# Designing a minibinder against an arsR-type HTH domain: what each mutation does at the interface

The target is the HTH arsR-type domain-containing protein from Candidatus Micrarchaeota, and the binder is a 69-residue minibinder. ArsR-type domains belong to a family best known for DNA-binding transcriptional regulators.

Target sequence: MTQRRYYRQIVIRYISVPNQEEDENSELDYIYQCLGLGDERDDVGLIVFKALVKASMRGTGISSRDIMQLSEVSQAAVIYHLNMFQRSGLVVRDGRMYYLRGRSLSETLEEMQHDMQRRFDHLKEIAKKIEEK

Starting binder sequence: ESYYLTITGKSKEELYEVLDVAADAIGYDDDDFEILFFPGEDGDIKAEYKIKDKESLEKAKEAIEKKFQ

Predicted complex (target, then binder):
């Protein structure tokens, strides 16, 4: 084997929808899982996601250093996940500060949905062209 | 031009410890800091740490050697 390819994709799979909205952390866990960004063997991604959402609720971003200090996790682990979130369109960076892409989590999800819709619209056009030949 | 540090370990936790030493040596807040993980031989994991310039790479290597020799 000469090189391993990394696959990043949004995975939509069956995940039990919370029956009750009693715990904000459970709802954030559900959203994070549905976005398909996590590694089951690495909890730091969820920690970083929650920190970003909480900062967004306060109208601000957060630095990798602040996440590391608040959560007592490796800075390298935090930065790895932030970079992955940037590539997926969840997060943007301005200097040392990281922000959810939109003004809120719901706006961010709406923007990601629009990106996804445009991508699928284009894919469907290509598929129809292949089928008509 | 980009410079690369490659390290191998048994777990991401071990690799993060080494990468933290490298990041400390270069500076916490000064970072085109990109990490990729690959499967290695016999269940090992490899990390590739992309570093912006040669001086920073040498600082990172020196700090790792000093810490973990």
């Amino acid at each position: 084997m000469t090189q391993r390819r990394y696959y990043r994709q949004i995975v939509i799979r069956y995940i039990s929808v919370p029956n009750q909205e009693e715990d904000e952390n459970s709802e954030l866990d559900y959203i994070y899982q549905c976005l398909g960004l996590g590694d089951e063997r690495d909890d730091v991604g969820l920690i970083v996601f929650k920190a970003l959402v909480k900062a967004s609720m306060r109208g601000t971003g957060i630095s990798s250093r602040d996440i590391m200090q608040l959560s007592e996790v490796s800075q390298a682990a935090v930065i790895y996940h932030l970079n992955m979130f940037q590539r997926s369109g969840l997060v943007v960076r301005d200097g040392r500060m990281y922000y959810l892409r939109g003004r809120s989590l719901s706006e961010t999800l709406e923007e990601m949905q629009h990106d996804m819709q445009r991508r699928f619209d284009h894919l469907k056009e290509i598929a129809k062209k292949i089928e008509e030949k | 031009e980009s410079y690369y540090l490659t390290i191998t370990g048994k777990s991401k936790e071990e690799l993060y410890e080494v990468l933290d030493v490298a990041a400390d040596a270069i500076g916490y807040d000064d970072d085109d800091f990109e990490i990729l993980f690959f499967p290695g031989e016999d269940g090992d994991i490899k990390a590739e740490y992309k570093i912006k310039d040669k001086e920073s790479l040498e600082k990172a290597k020196e700090a790792i050697e000093k810490k973990f020799q």

The chemical problem is that this site asks for several things at once. One target helix offers a small, mostly greasy surface: Ala76, Ala77, Ile79 and Tyr80, with the polar Ser74 and Gln75 at its start and Asn83 further along. On one side sits a loop with two acids, Asp39 and Asp42, flanking Arg41. On the other side are the basic residues Arg93 and Arg96. A binder has to cover the greasy patch, satisfy the polar groups around it, and put the right charge in the right place.

The starting binder approaches this with its first helix, the loop that follows, and its second strand. From the helix, Lys12 forms salt bridges with target Asp39 and Asp42, Tyr16 hydrogen-bonds to Asp42 and packs on Ser74, Ala76 and Ala77, and Asp20 hydrogen-bonds to Ser74 and to the backbone of Gln75 and Ala76. From the loop, Asp31 pairs with Arg93 and Phe33 covers Ala76 and Ile79. From the strand, Ile35 and Phe37 lie against Tyr80.

Everything below, poses and effects alike, comes from computation on modelled interfaces; none of it has been measured at the bench. Each variant is compared with the parent sequence, meaning the best design up to that point.

## A23V

Ala23 is on the binder's first helix, one turn beyond Asp20, and has no steady contact with the target. The mutation makes this small side chain a larger, branched one.

The A23V variant is predicted to gain affinity for the target, so it becomes the parent sequence.

Val23 now packs on target Gln75 and Ile79. The binder also shifts in the model: Tyr28 moves from Gln75 to Arg96, Ile35 gains Ile79 and a backbone hydrogen bond to Asn83, while Asp31 loses its salt bridge with Arg93 and Phe33 loses Ala76. The likely reason for the gain is extra greasy surface beside Ile79, though the shift makes it hard to credit that contact alone.

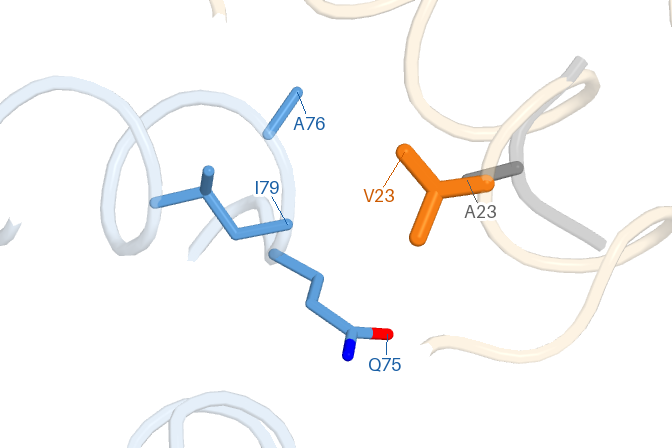
Close-up of A23V, with the old side chain in gray, the new one in orange, and target residues Gln75, Ala76 and Ile79 in blue. These views use one predicted model apiece and draw its polar contacts as dashes; the text goes by what most predictions agree on, which may be fewer bonds.

## E34R

Glu34 is on the binder's second strand. In the parent sequence it packs on target Asn83 and forms a salt bridge with target Arg87. The mutation swaps its negative charge for a positive one.

The predicted effect of E34R on binding, judged against the parent sequence, is a reduction, and the parent stays as it was.

Arg34 now sits near Arg87 with the same charge, so repulsion in place of attraction is the probable cause. Tyr28 also loses Arg96, and Ile35 loses Tyr80.

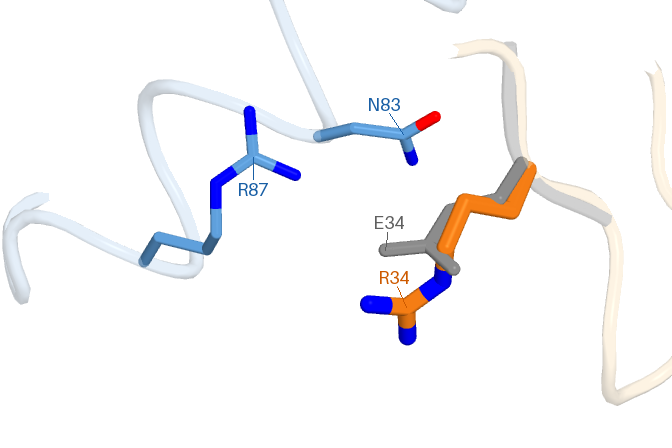
Close-up of E34R with target residues Asn83 and Arg87.

## L19F, D31Y and P39V

Three mutations arrive together. Leu19, on the first helix, packs on target Ala76. Asp31, in the loop, only grazes Arg93. Pro39, at the end of the second strand, has no steady contact with the target.

The combination is expected to weaken binding severely, and the parent sequence is kept.

The model no longer settles on a reliable pose, so there are no new contacts to interpret. Phe19 may be too bulky beside Ala76, and Tyr31 gives up a negative charge near an arginine, but nothing here separates the three.

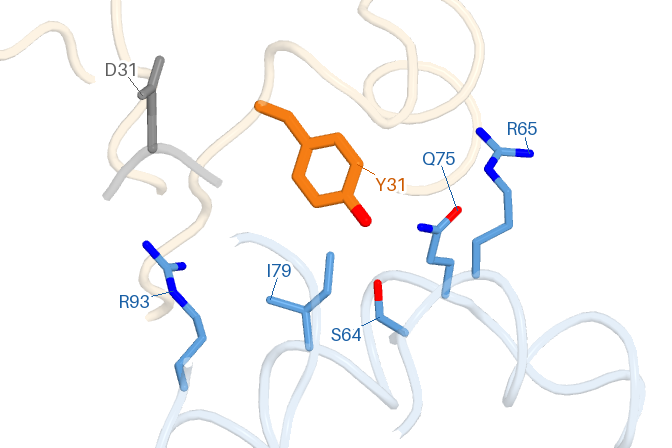
Close-up of D31Y, laid onto the earlier design's pose, with target residues Ser64, Arg65, Gln75, Ile79 and Arg93.

## Y16L, D32Y and F38Y

Tyr16, in the middle of the first helix, packs on target Ser74, Ala76 and Ala77. Asp32, in the loop, lightly touches Arg93. Phe38, on the second strand, has no steady target contact. All three change at once.

Checked Y16L, D32Y and F38Y in silico; the set looks like a serious binder downgrade, and the parent sequence carries on.

Again the predicted complex loses its definition. Tyr16 has the most contact to lose, which makes it the natural suspect, but this variant cannot prove it.

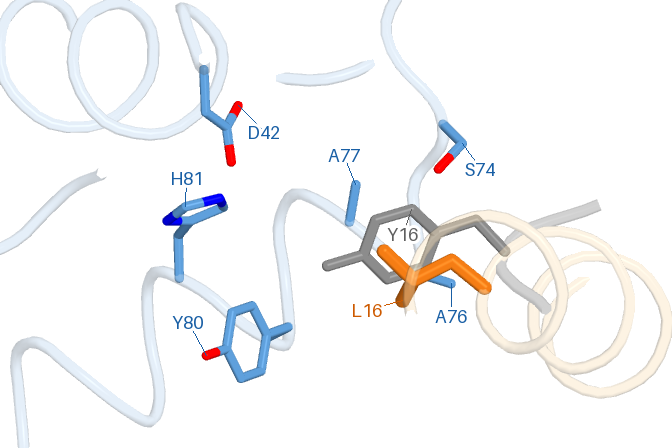
Close-up of Y16L with target residues Asp42, Ser74, Ala76, Ala77, Tyr80 and His81.

## D20V, F38I and G40L

Asp20 is on the first helix, facing the start of the target helix. Its side chain hydrogen-bonds to Ser74 and to the backbone of Gln75 and Ala76, and it also packs on Ser74. Phe38 and Gly40, on the second strand, have no steady target contact.

This triple variant is predicted to lose a great deal of affinity for the target, and the parent sequence is unchanged.

No dependable pose comes out of the model. Valine cannot form side-chain hydrogen bonds, so D20V would leave that polar spot unsatisfied. That is a plausible contributor, not an isolated cause.

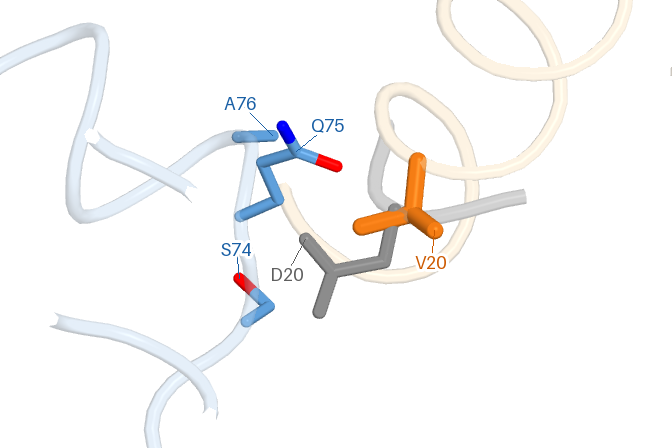
Close-up of D20V with target residues Ser74, Gln75 and Ala76.

## E34Q

Back to Glu34, which still packs on target Asn83 and pairs with Arg87. This time the replacement is close in size and simply lacks the charge.

The predicted effect of E34Q on binding, judged against the parent sequence, is a reduction, and the mutation is not carried forward.

Gln34 makes only slight contact with Asn83 and Arg87, and Tyr28 loses Arg96. Since neutral glutamine and positive arginine both do worse here, the negative charge itself seems to matter in this parent.

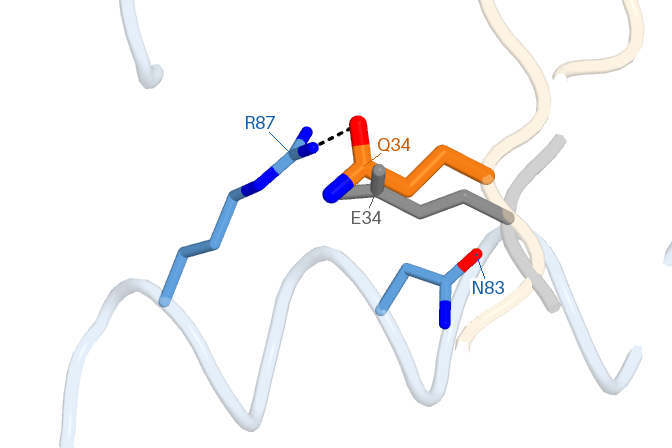
Close-up of E34Q with target residues Asn83 and Arg87.

## Y28W, I35M and P39Q

Tyr28, in the loop after the first helix, packs on target Arg96. Ile35, on the second strand, packs on Ala76, Ile79 and Tyr80, and its backbone hydrogen-bonds to Asn83. Pro39 still has no steady target contact.

Taken together, Y28W, I35M and P39Q are expected to weaken binding, so the parent sequence holds.

Trp28 gives up Arg96 and makes a backbone hydrogen bond to Arg65 instead. Met35 keeps Ala76 and Tyr80 but loses Ile79 and the Asn83 hydrogen bond, Val23 also loses Ile79, and Gln39 touches nothing steadily. The thinner cover over Ile79 is a reasonable explanation, with the blame shared among three changes.

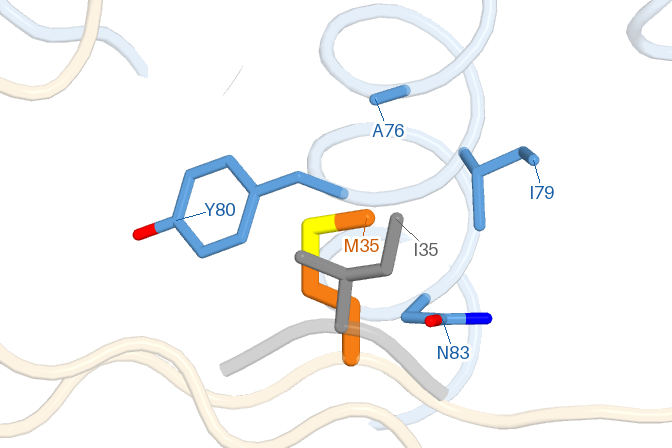
Close-up of I35M with target residues Ala76, Ile79, Tyr80 and Asn83.

## L36E

Leu36 is on the second strand and makes only glancing contact with target Arg87. The mutation replaces a greasy side chain with an acidic one.

Checked L36E in silico; it looks like a binder upgrade, and it joins the parent sequence.

Glu36 forms a salt bridge with Arg87. Opposite charge beside an arginine probably suits this spot better than a leucine with little to pack on.

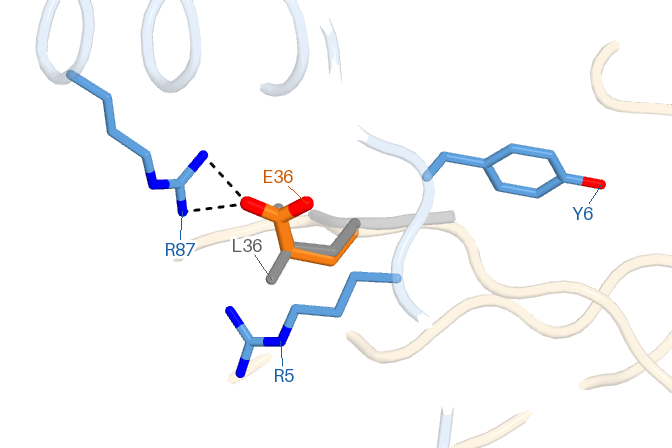
Close-up of L36E with target residues Arg5, Tyr6 and Arg87.

## D20E

Asp20 returns, now by itself. It still hydrogen-bonds to target Ser74 and to the backbone of Gln75 and Ala76. Glutamate keeps the acid group and adds length.

The D20E variant is predicted to lose affinity for the target by a wide margin, and the parent sequence stays.

The modelled interface falls apart into an uncertain pose. Because the charge is conserved, the longer side chain is the likely problem: this pocket appears to need an acid of aspartate's size.

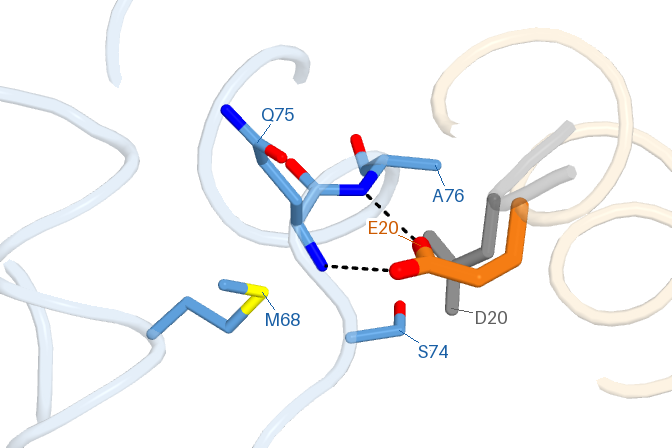
Close-up of D20E with target residues Met68, Ser74, Gln75 and Ala76.

## K12L, D30V and D31E

Lys12, near the start of the first helix, no longer holds its original salt bridges in the current parent and just brushes target Tyr80. Asp30, in the loop, has no steady contact. Its neighbour Asp31 lightly touches Arg93 and Arg96.

The predicted effect of the three mutations on binding, judged against the parent sequence, is an improvement, and all three are carried forward.

Leu12 packs on Arg41, and the backbone of residue 31 hydrogen-bonds to Arg93. Val30 still has no steady contact. Removing a lysine near Arg41 takes away a like charge, which may help, but the gain belongs to the set.

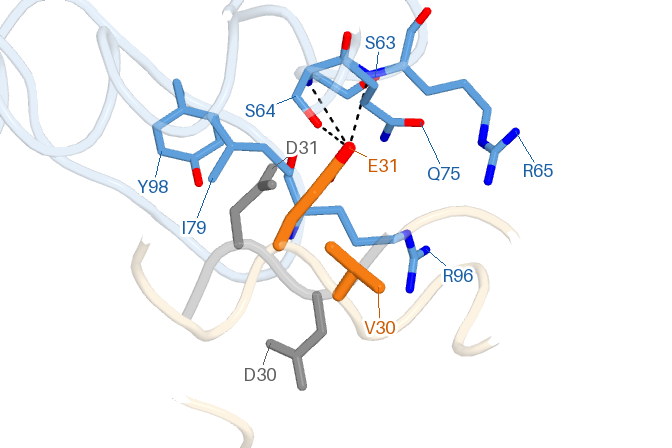
Close-up of D31E and D30V with target residues Ser63, Ser64, Arg65, Gln75, Ile79, Arg96 and Tyr98.

## E48L

Glu48 is on the binder's third strand, away from the main interface, and barely reaches target Met1.

E48L is expected to leave binding as is, and the parent sequence does not change.

Leu48 has no steady target contact. With so little touching before or after, a neutral result makes sense.

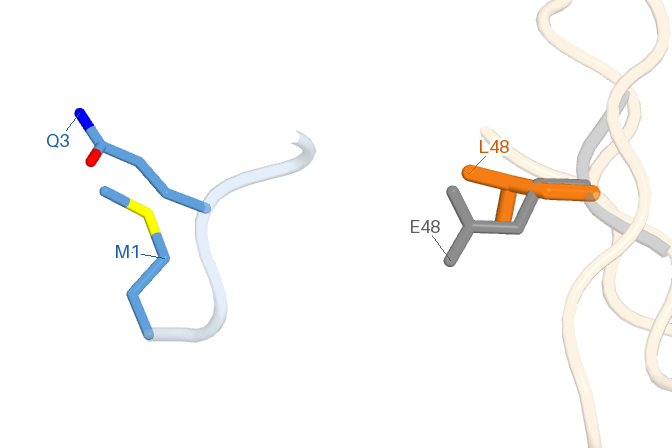
Close-up of E48L with target residues Met1 and Gln3.

## L5P, E17K and E48L

Here E48L comes back with two companions. Leu5, in a loop near the start of the binder, and Glu17, on the first helix, both lack steady target contact, and Glu48 still only skims Met1.

Checked L5P, E17K and E48L in silico; the combination looks like a binder upgrade and becomes the parent sequence.

None of the three new side chains settles against the target. Elsewhere, Val30 gains Ile79 and Glu31 packs on Arg93, while Leu19 loses Ala76, Glu34 loses Asn83 and Ile35 loses Ile79. These mixed changes do not explain the gain. E48L alone is neutral in the same parent, so the benefit must involve L5P, E17K or the combination.

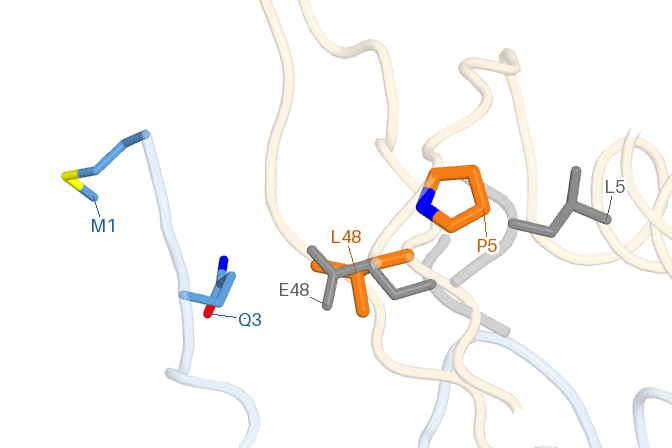
Close-up of E48L and L5P with target residues Met1 and Gln3.

## Y16R, F33Y and I45V

Tyr16 now hydrogen-bonds to target Asp42 and packs on Asp42, Ser74, Ala76, Ala77 and Tyr80. Phe33, in the loop, packs on Ile79. Ile45, on the third strand, has faint contact with Arg41.

The Y16R, F33Y and I45V variant is predicted to lose affinity for the target heavily, leaving the parent sequence in place.

The model gives no pose worth trusting. Arginine could in principle pair with Asp42, but it lacks the aromatic ring that covers the alanines and Tyr80. That loss may be the larger one, although F33Y and I45V are also present.

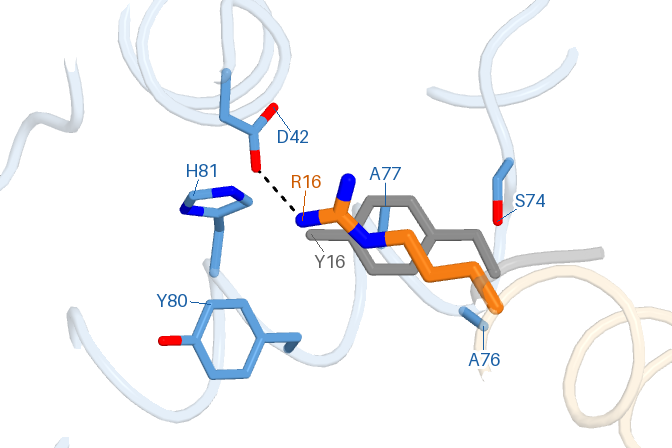
Close-up of Y16R with target residues Asp42, Ser74, Ala76, Ala77, Tyr80 and His81.

## V23A

This variant takes Val23 back to alanine in the current parent, where the valine packs on target Gln75, Ala76 and Ile79.

The predicted effect of V23A on binding, judged against the parent sequence, is a reduction, so valine stays.

Ala23 keeps only a light touch on Gln75. Valine outranks alanine in both backgrounds, which fits a need for greasy bulk at this position.

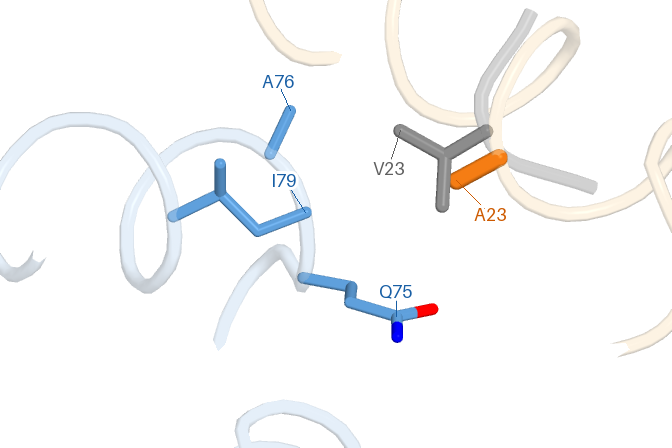
Close-up of V23A with target residues Gln75, Ala76 and Ile79.

## D20T, E31D and P39A

Asp20 keeps its hydrogen bonds to target Ser74 and the backbone of Gln75 and Ala76. Glu31 packs on Arg93 and Arg96. Pro39 remains free of steady contact.

D20T, E31D and P39A together are expected to weaken binding drastically, and the parent sequence stands.

Once more the binder has no well-defined place on the target. Threonine has a hydroxyl but no negative charge, so D20T is a likely contributor; the effects of the other two cannot be read separately.

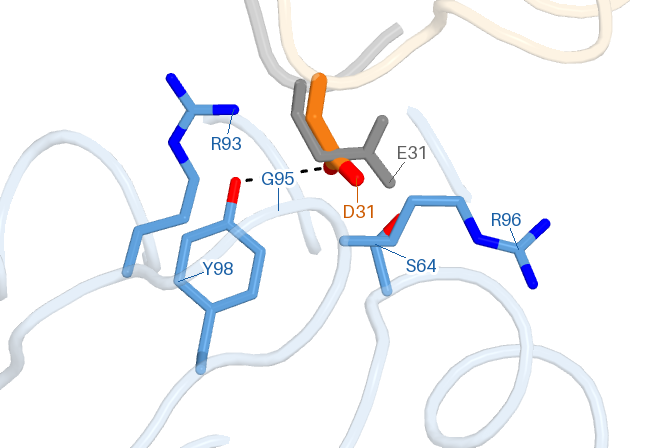
Close-up of E31D with target residues Ser64, Arg93, Gly95, Arg96 and Tyr98.

## Y16L

Now Y16L is tested alone. Tyr16 hydrogen-bonds to target Asp42 and packs on Asp42, Ser74, Ala76, Ala77 and Tyr80.

Checked Y16L in silico; it looks like a major binder downgrade, and tyrosine is retained.

Leu16 still packs on Ala76 and Ala77 but loses the rest, including the hydrogen bond, and Leu12 comes away from Arg41. Small gains by Tyr28, Glu34 and Ile35 do not compensate. Leucine is greasy but has neither hydroxyl nor ring, which probably explains the drop.

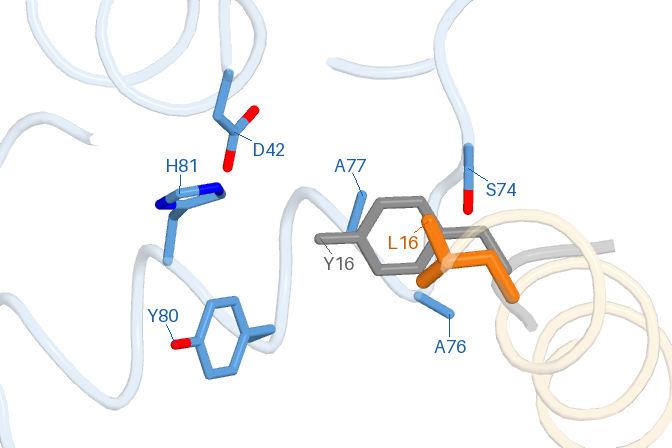
Close-up of Y16L with target residues Asp42, Ser74, Ala76, Ala77, Tyr80 and His81.

## D20N, F33Y and F38I

Asp20 is replaced by its neutral, similarly sized relative. Phe33, which packs on target Ile79, gains a hydroxyl, and Phe38, without steady target contact, becomes isoleucine.

This variant is predicted to lose affinity for the target by a large amount, and the parent sequence is kept.

Asn20 still packs on Ser74 and hydrogen-bonds to the backbone of Gln75 and Ala76, but its hydrogen bond to Ser74 is gone. Tyr33 only skims Ile79 and Asn83, and Ile38 touches nothing steadily. The missing charge at position 20 and the weaker packing at 33 could both contribute.

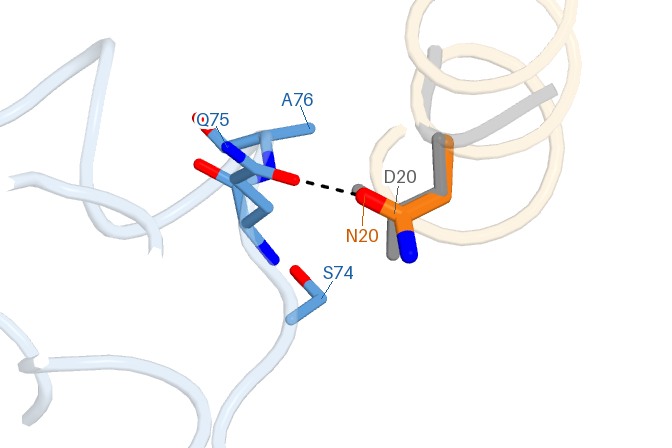
Close-up of D20N with target residues Ser74, Gln75 and Ala76.

## The final design

The best design overall is the parent sequence that came from L5P, E17K and E48L. It also carries A23V, L36E, K12L, D30V and D31E, and its predicted binding is far better than the starting binder's.

Final binder sequence: ESYYPTITGKSLEELYKVLDVAVDAIGYDVEDFEIEFFPGEDGDIKALYKIKDKESLEKAKEAIEKKFQ

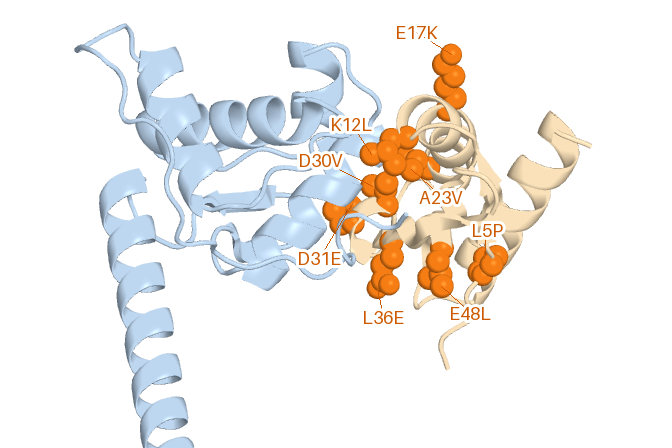
The whole final complex, with the target in pale blue, the binder in pale orange, and side chains that differ from the start shown as orange spheres.

## What this target wants from a binder

The predictions favor a first helix that does most of the anchoring. Position 16 wants tyrosine: its ring covers Ala76, Ala77 and Tyr80 while it hydrogen-bonds to Asp42. Leucine alone costs a lot, and arginine appears only in a failed combination. Position 20 wants aspartate specifically. Glutamate alone is far worse, and valine, threonine and asparagine all sit in combinations that do badly. Position 23 wants a greasy side chain larger than alanine, and valine serves well against Ile79.

Around that core, the predictions favor greasy side chains facing Ile79 and Tyr80, as with Val30, Phe33, Ile35 and Phe37 in the final model. F33Y and I35M occur only in losing combinations, so caution there is sensible but unproven. Leu12 beside Arg41 comes from a winning set and carries the same doubt.

Charge should answer the target's arginines. Near Arg93 and Arg96, the final design keeps acids at 31 and 32. Near Arg87, Glu36 helps when introduced, and replacing Glu34 with glutamine or arginine hurts in the earlier parent, though neither glutamate is among the main contacts of the final model. What to avoid is positive charge beside Arg87, extra length at position 20, and the loss of the aromatic ring at 16. Lastly, L5P and E17K are a reminder that a predicted gain can come without any direct contact to explain it.